Nanobody mutants against cobalt-precorrin-6A reductase

The target is cobalt-precorrin-6A reductase from Rhodobacterales: MKLLLLAGTAEARALAERLAGNARFDPVASLAGATDRPAAYAVALRVGGFGGDAGFEKYCRDKRIEAIVDATHPFARVMPRRAQAVAARLGLRHLRLLRPGWVAGPGDDWRWVEDARSVTAAVPPGARVFLATGRQSLDGFAELARGRHLIVRVIDPPQAPFPFAQGGWLIGRPPFSIDDEIRTLRDHRIGVLVVKDSGGPTAAKLEAARALGLPVVMIRRPPPPPGARVENVEAALEWLERLP

The starting nanobody, numbered sequentially along its chain, is: EVQLVESGGGVVQPGGSLRLSCAASGFTFDNYRMSWVRQAPGKGPEWVSSIGGLGINTLYADSVKGRFTISRDNSKNTLYLQMNSLRPEDTALYYCARDKLTRDLRTGKPTFDHSSQGTLVTVSS

Predicted structure:
């Protein structure tokens, strides 16, 4: 079975490792814009965009794709809808592998907002804000930056200067220890953490915010596309095994 | 070695006050969220209050809001619980606990990795 694995998450990598050597599947993993040297995948890997909706459909036809497993990031917007729509048009099997969101515990001060544009209303003017949301989402934060000090963490050194009047870039590559995150939040005198509900079993930045007693503005995920959805790699494997 | 030693329990009449203390050692105290937990006779543990490492953000169970005040002195590595307007239903073994830094964020369940032995608070006439 020719399988397209839309990747970019730890779940995608783990699923690829489980599919490696399974003769029933002929998987290709796809990464849209990984770092210059992405870690090797256990299955065949392609890197780069598809050329929009039409290019994605053409790729699926030309490669005779029979099933799509979309394991892209929970905050991806375009590819999940595109993959579902193209799969429906071409009669392909389609699954969204989407890890669960985070659940607040007693004593967490989490303030849920619908999108990046909604963050400003939840953050006091003059606040020092830590953004661990990645550079791609900064367009939604221009209003927040007015009258606030933004520390924005990115993995790679940006080529452009910091785009807002107050604050700056913080360069760092995961994983971060809880102690590192506590130190970062203290050293920059952070009063509010802004994060996307990316999910997973751990998040050192959320544990650091809880430990210090800092409020967290939690951005909700975009709605997933319609259709089959599973929350973990084992459930994705079970779904794949049920295919004819 | 992490140690938490509480004190300040005793017998008090309804409407009275007590102040509990918890001395911490063996870890970087101000990096941890700290909690008070109580266990009434024949019941399971009940979370009472928590305070973040900076000492600013506090949270209370509904049953104690307005009557109990949590605080900490990071220069003395000490956690406090001021209990006012005490009621018979506040009778319990009270202990302090250190929140675990790592937890399963999929469940949201709080966890503690160290706790004190507890001090008995009895509210009776």
């Amino acid at each position: 079975m020719k399988l397209l694995l839309l990747a970019g998450t730890a779940e995608a990598r783990a699923l690829a490792e489980r599919l490696a050597g399974n003769a029933r599947f002929d998987p290709v993993a796809s990464l849209a814009g990984a770092t210059d040297r992405p870690a090797a995948y256990a299955v065949a890997l392609r890197v780069g965009g598809f050329g929009g909706d039409a290019g994605f459909e053409k790729y699926c036809r030309d490669k005779r794709i029979e099933a799509i497993v979309d394991a892209t990031h929970p905050f991806a917007r375009v590819m999940p809808r595109r993959a579902q729509a193209v799969a429906a048009r071409l009669g392909l099997r389609h699954l969204r592998l989407l890890r669960p969101g985070w659940v607040a515990g007693p004593g967490d001060d989490w303030r849920w907002v619908e999108d990046a544009r909604s963050v400003t209303a939840a953050v006091p003017p003059g606040a020092r804000v830590f953004l661990a949301t990645g550079r791609q989402s900064l367009d939604g934060f221009a209003e927040l930056a007015r009258g606030r000090h933004l520390i924005v963490r990115v993995i790679d050194p940006p080529q452009a200067p910091f785009p807002f009047a107050q604050g700056g870039w913080l360069i760092g590559r995961p994983p971060f220890s809880i102690d590192d995150e506590i130190r970062t939040l203290r050293d920059h005198r952070i009063g509010v953490l802004v994060v996307k509900d990316s999910g997973g079993p751990t998040a050192a930045k959320l544990e650091a915010a809880r430990a210090l007693g800092l409020p967290v503005v939690m951005i909700r995920r975009p709605p997933p596309p319609p259709g089959a959805r599973v929350e973990n790699v084992e459930a994705a494997l079970e779904w794949l095994e049920r295919l004819p | 070695e992490v140690q938490l030693v509480e004190s300040g329990g005793g017998v008090v009449q309804p409407g009275g006050s007590l102040r509990l203390s918890c001395a911490a050692s063996g870890f970087t105290f101000d990096n941890y969220r700290m909690s008070w937990v109580r266990q009434a006779p024949g019941k399971g543990p009940e979370w009472v209050s928590s305070i973040g490492g900076l000492g600013i953000n506090t949270l209370y169970a509904d049953s104690v809001k307005g009557r109990f005040t949590i605080s900490r002195d990071n220069s003395k590595n000490t956690l406090y619980l001021q209990m006012n307007s005490l009621r018979p239903e506040d009778t319990a073994l009270y202990y302090c606990a250190r929140d675990k830094l790592t937890r399963d964020l999929r469940t949201g369940k709080p966890t503690f990795d160290h706790s004190s032995q507890g001090t008995l608070v009895t509210v009776s006439s």

Every structure and binding outcome here comes from a computed prediction of the interface, not from measurement.

If D30→I, R103→N and L105→F are introduced into the binder, binding is predicted to weaken. The starting design remains the template, meaning the best design so far, on which each mutant is built. Its D30, in CDR1, makes a backbone hydrogen bond with target R186. In CDR3, R103 forms salt bridges with target D108 and E207, while L105 rests against target W102, T202, A203 and L206. The mutant has no reliable pose, and the loss cannot be assigned to any one change.

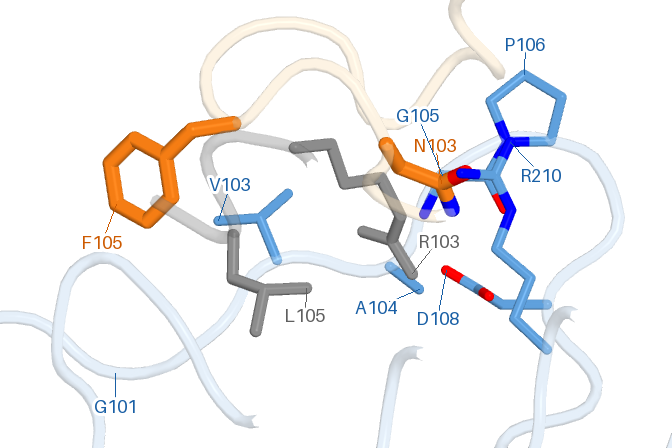
L105→F and R103→N are laid onto the template's pose near target V103, P106, D108 and R210, with old side chains gray, new ones orange and target residues blue. These views use one predicted model apiece and draw its polar contacts as dashes; the text counts only contacts that most of the models share.

The T107→S mutant is a weaker predicted binder than the template. Binder T107, in CDR3, only grazes target V103. Serine keeps the hydroxyl but lacks the methyl group, which might affect the loop's shape. The mutant cannot be placed with confidence, and so faint a contact does not explain the loss.

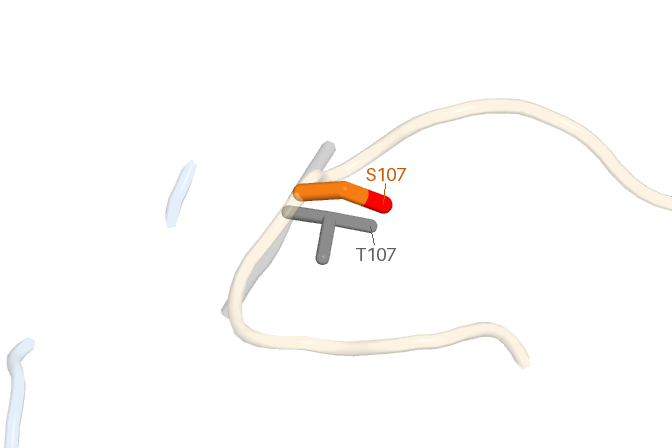
T107→S is shown with no target residue close enough to draw.

If L54→I, N57→R and L101→Y go ahead, the template is expected to remain the better binder. In its CDR2, L54 lies against target L212 and shares a backbone hydrogen bond with it, while N57 bonds to the backbone of target G213. In CDR3, L101 meets target I178 on a helix. Altered branching or larger side chains could disturb these close fits, but the mutant's pose is uncertain and the changes are not tested separately.

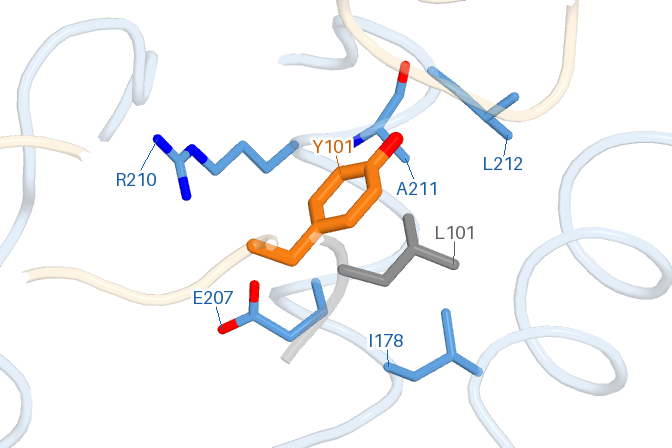
L101→Y is laid onto the template's pose near target I178, E207, R210, A211 and L212.

With G52→D in the binder, predicted binding weakens. Binder G52, in CDR2, lightly touches target A211, L212 and G213, where a helix gives way to a loop. Its neighbours bond to that stretch backbone to backbone, so there may be little room for a charged side chain. No dependable model of the mutant complex is available to confirm this.

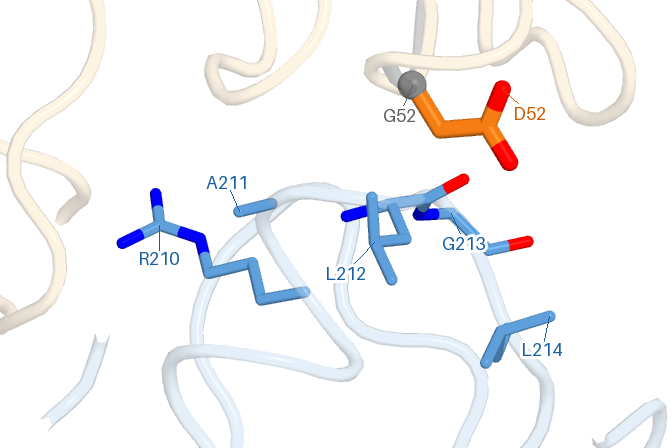
G52→D is laid onto the template's pose beside target R210 through L214.

The T107→R mutant is a stronger predicted binder than the template and replaces it. The arginine brushes target V103 just as the threonine does, while binder L59 shifts from target G107 to P106. These contacts do not account for the gain. Since serine fares worse here, a longer or positively charged side chain may suit this part of CDR3.

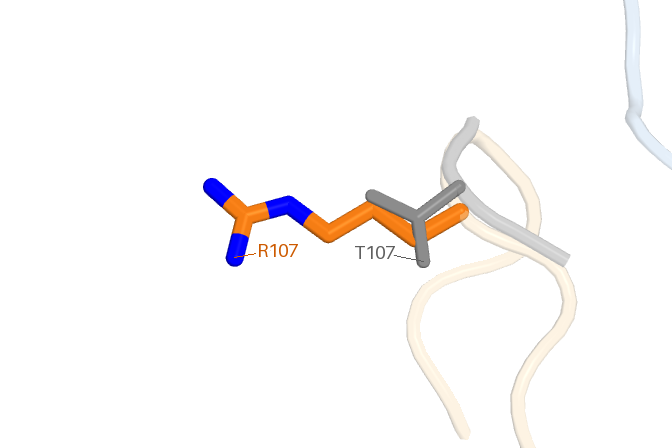
T107→R is shown with no target residue close enough to draw.

If I56→L goes ahead, the template is predicted to be by far the better binder. Binder I56, in CDR2, has no lasting contact with the target, and the mutant has no reliable pose. Moving the side chain's branch point could alter the loop, but the contacts leave the size of the loss unexplained.

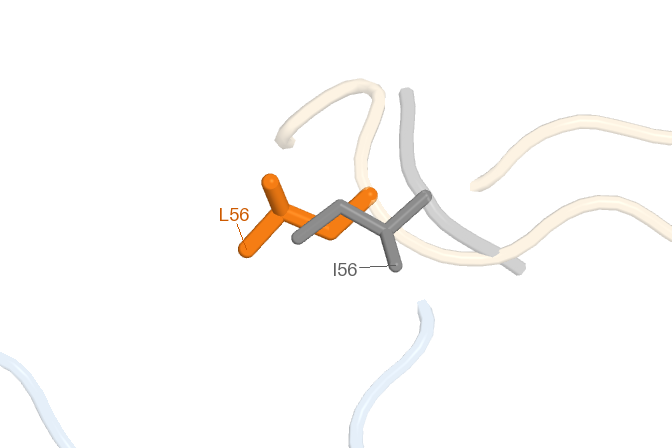
I56→L is shown with no target residue close enough to draw.

If I56→L, R103→G and P110→F are introduced together, predicted binding improves, and all three enter the template. Binder L56 makes no steady contact. In CDR3, G103 gives up the arginine's salt bridges to target D108 and E207, but also removes a positive charge from beside target R210. Binder F110 lies against target P106, whereas the proline also touches R210. Elsewhere, binder R33 gains a hydrogen bond to the backbone of target P106, binder D99 loses its salt bridge to target R210, and binder G53 loses a backbone bond to target L212.

Less charge repulsion or a more flexible loop may contribute, though no single change can be credited. I56→L is very unfavorable alone, so its effect either depends on the other changes or is outweighed by them.

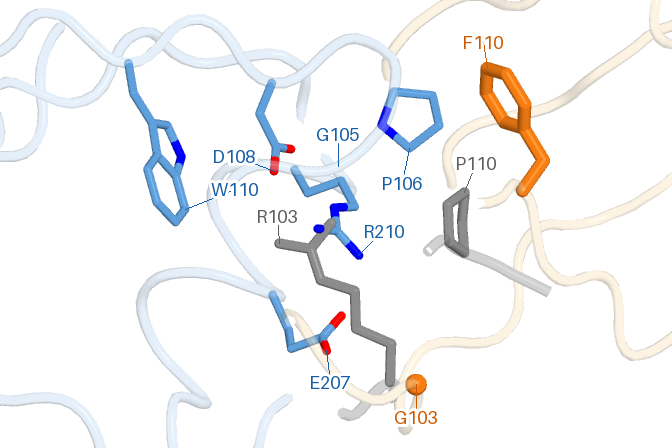
R103→G and P110→F are shown with target P106, D108, W110, E207 and R210.

The L105→Y mutant is a far weaker predicted binder than the template. Binder L105 sits against target W102, A203, L206 and E207, a largely nonpolar patch. Tyrosine keeps target L206 and E207 but trades W102 and A203 for W110 and R210, and binder D30 stops packing against target R186. The large ring with its polar tip may fit the patch poorly and shift the binder.

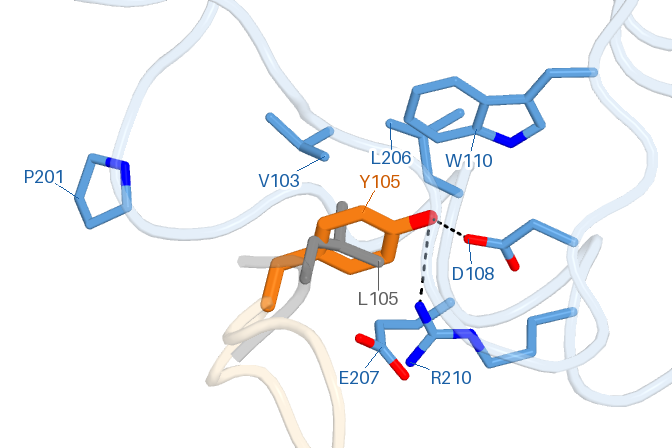
L105→Y is shown with target W110, L206, E207 and R210.

If L105→G goes ahead, the template is about matched in predicted binding and stays in place. Glycine gives up the leucine's packing and only skims target E207. Meanwhile, binder R33 exchanges its hydrogen bond to the backbone of target P106 for bonds to the backbones of target G107 and R210, which may compensate. Taken with the tyrosine result, this suggests that binder position 105 tolerates lost packing better than added bulk.

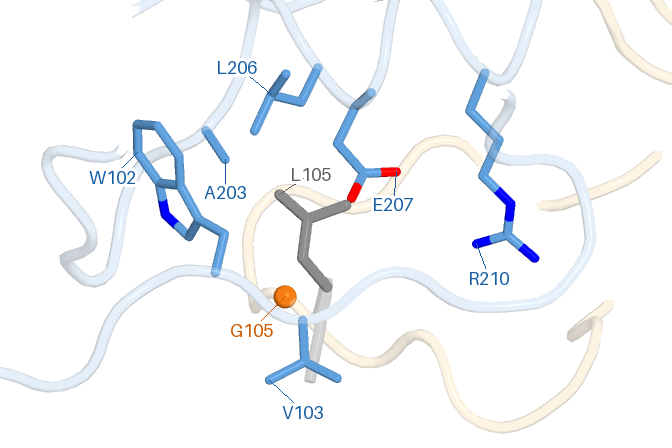
L105→G is shown with target W102, A203, L206 and E207.

With T102→Y in the binder, binding is expected to weaken. Binder T102, in CDR3, makes only glancing contact with target I178 and E207. Tyrosine packs more fully against target I178, but binder L105 loses its contact with target W102. The ring may gain its own contact at the expense of the rest of the loop's fit.

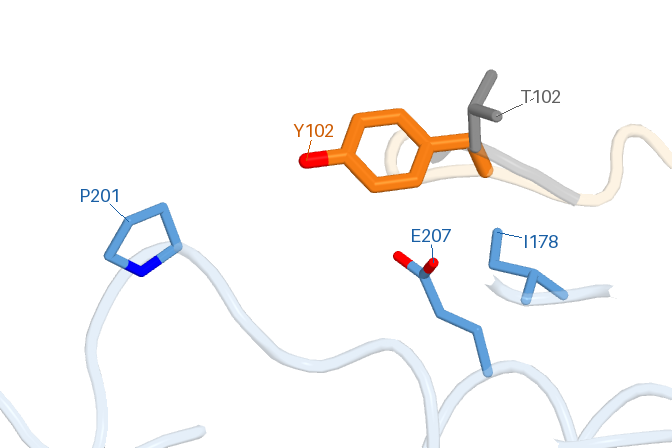
T102→Y is shown with target I178, P201 and E207.

The mutant carrying N31→D, L54→I and L101→F is a far weaker predicted binder than the template. Binder N31, in CDR1, touches target I182 and hydrogen-bonds to target R186. Binder L54 covers target L212 and L214, and binder L101 covers target I178 and I182. A charge beside this nonpolar surface, or differently shaped side chains on it, could be costly. With no trustworthy pose for the mutant, the cause stays open.

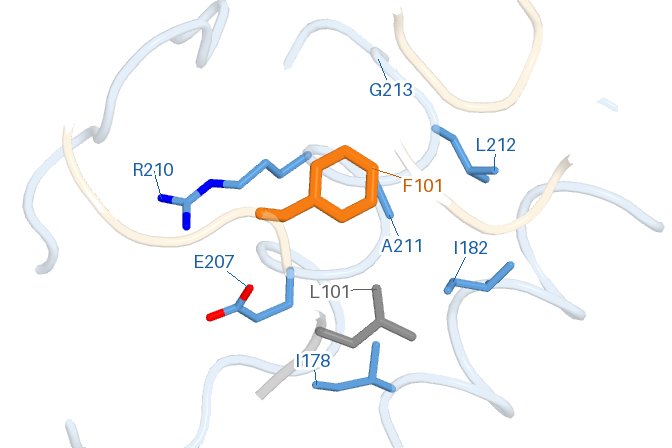
L101→F is laid onto the template's pose near target I178, I182, E207 and A211.

If L101→P, L105→S and F110→P go ahead, the template is predicted to remain much the better binder. All three positions supply nonpolar CDR3 contacts: L101 with target I178 and I182, L105 with the patch around target L206, and F110 with target P106. The mutant cannot be placed reliably. Prolines could constrain the loop while the smaller side chains remove packing, but the individual effects are unknown.

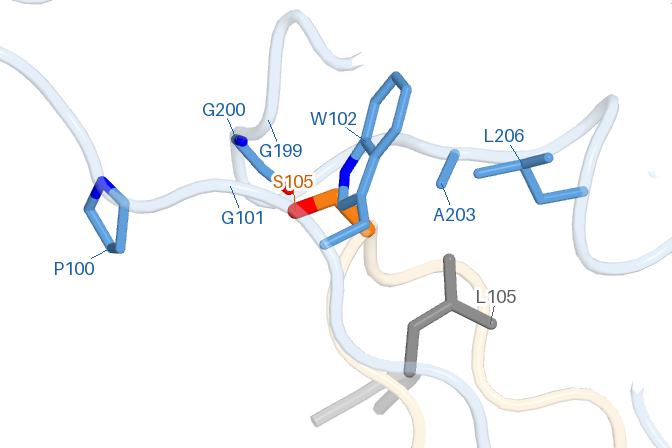
L105→S is laid onto the template's pose near target W102, A203 and L206.

If T111→L is introduced, predicted binding improves, and the mutant becomes the template. Neither residue at this CDR3 position keeps a steady contact with the target, and binder L101 loses its packing against target I182. The contacts do not explain the gain, which may arise within the loop itself.

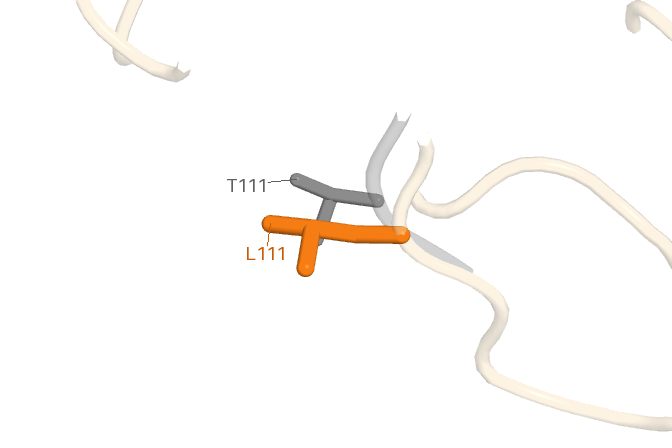
T111→L is shown with no target residue close enough to draw.

The mutant carrying R33→H, L105→Q and R106→W is a far weaker predicted binder than the template. Binder R33, in CDR1, bonds to the backbones of target P106 and A211 and lies against target R210 despite their like charges. Binder L105 meets target W102, A203 and L206, while binder R106 has no stable contact. Histidine lacks arginine's reach, and glutamine brings a polar group to a nonpolar patch. Either could matter, as could the bulky tryptophan, but the mutant's pose is unresolved.

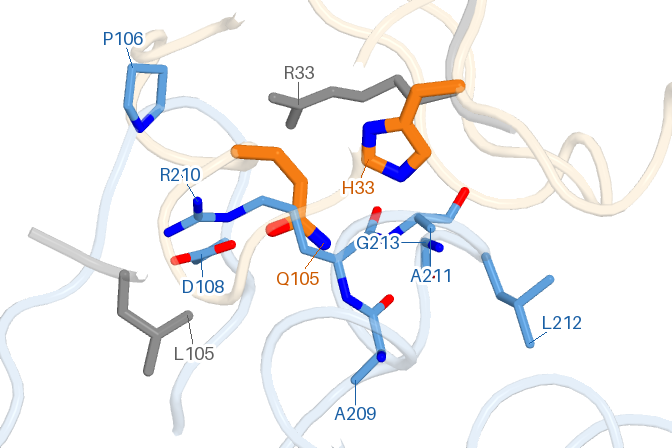
R33→H and L105→Q are laid onto the template's pose near target P106, D108, R210 and A211.

If T58→P goes ahead, the template is outperformed in predicted binding, and the change is kept. Binder position 58, at the end of CDR2, has no steady target contact before or after. Binder R33, however, leaves the backbone of target P106, bonds to the backbones of target G107 and R210, and no longer sits close to the latter's charge. Proline may help indirectly by stiffening CDR2. Similar R33 bonds appear with L105→G without a gain, so they may not be the whole reason.

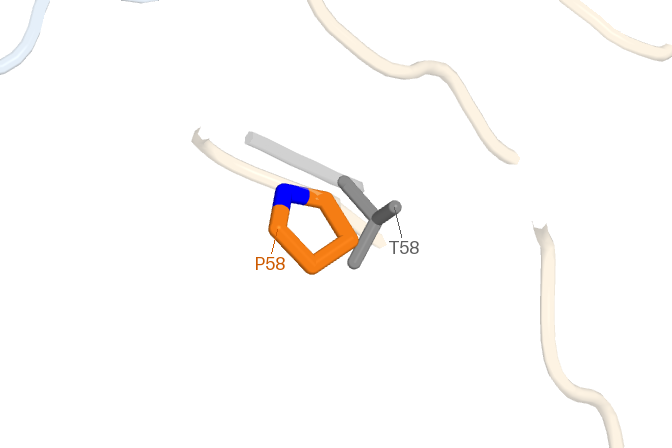
T58→P is shown with no target residue close enough to draw.

With N57→Y in the binder, predicted binding weakens. Binder N57 hydrogen-bonds to the backbone of target G107 and rests on target G213, whereas tyrosine only brushes target G213 and P215. Binder R33 also returns to its earlier arrangement near the charge of target R210. A small amide seems better suited than a large ring to these glycine-containing loops.

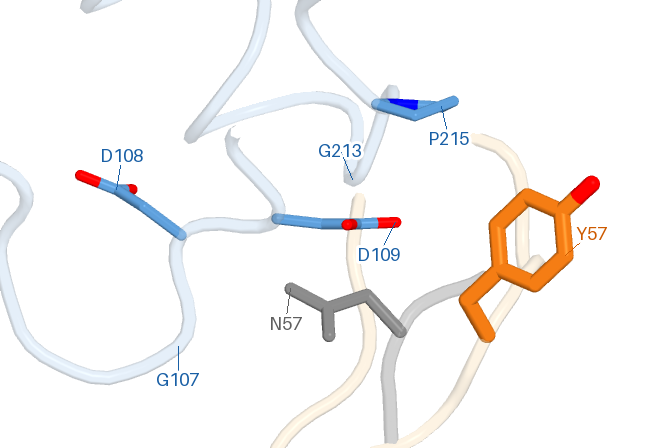
N57→Y is shown with target G107, D108, D109, G213 and P215.

The best design overall carries I56→L, T58→P, R103→G, T107→R, P110→F and T111→L. It is predicted to bind far better than the start, with a confidently modelled interface. Its sequence is: EVQLVESGGGVVQPGGSLRLSCAASGFTFDNYRMSWVRQAPGKGPEWVSSIGGLGLNPLYADSVKGRFTISRDNSKNTLYLQMNSLRPEDTALYYCARDKLTGDLRRGKFLFDHSSQGTLVTVSS

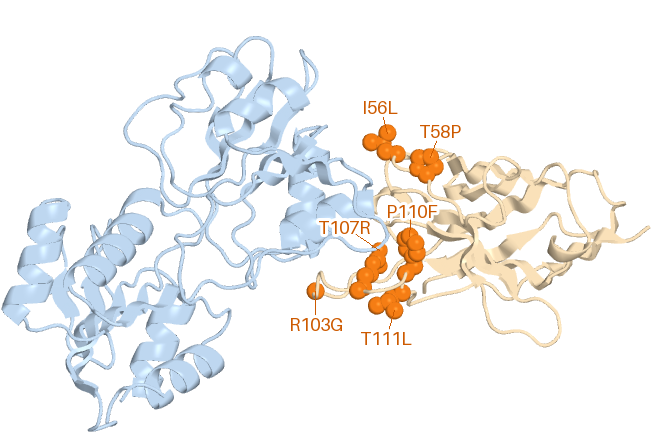
The whole final complex is shown with the target pale blue, the binder pale orange and the side chains that differ from the start as orange spheres.

The predictions favor a binder that follows the target's exposed backbone around G107 and from R210 to G213. Binder R33 and N57 supply hydrogen bonds there, while binder G53 and L54 pair backbone to backbone with the target's A211–L212 stretch. Nonpolar contacts surround these bonds: binder L54 on target L212 and L214, L56 on target G213, L101 on target I178, and F110 on target P106 and G107. The binder's acidic D30 and polar N31 engage target R186.

In the favored CDR3, T102, G103 and D104 hydrogen-bond to target E207, and R107 reaches the backbone of target P106. Binder L105 lies on target W102, W110, A203 and L206, although glycine does about as well in the template where it is tried. Proline at binder position 58 and leucine at 111 are favored without steady contact. The predictions argue against tyrosine at binder positions 57, 102 and especially 105, aspartate at 52, serine at 107, and I56→L without its accompanying CDR3 changes.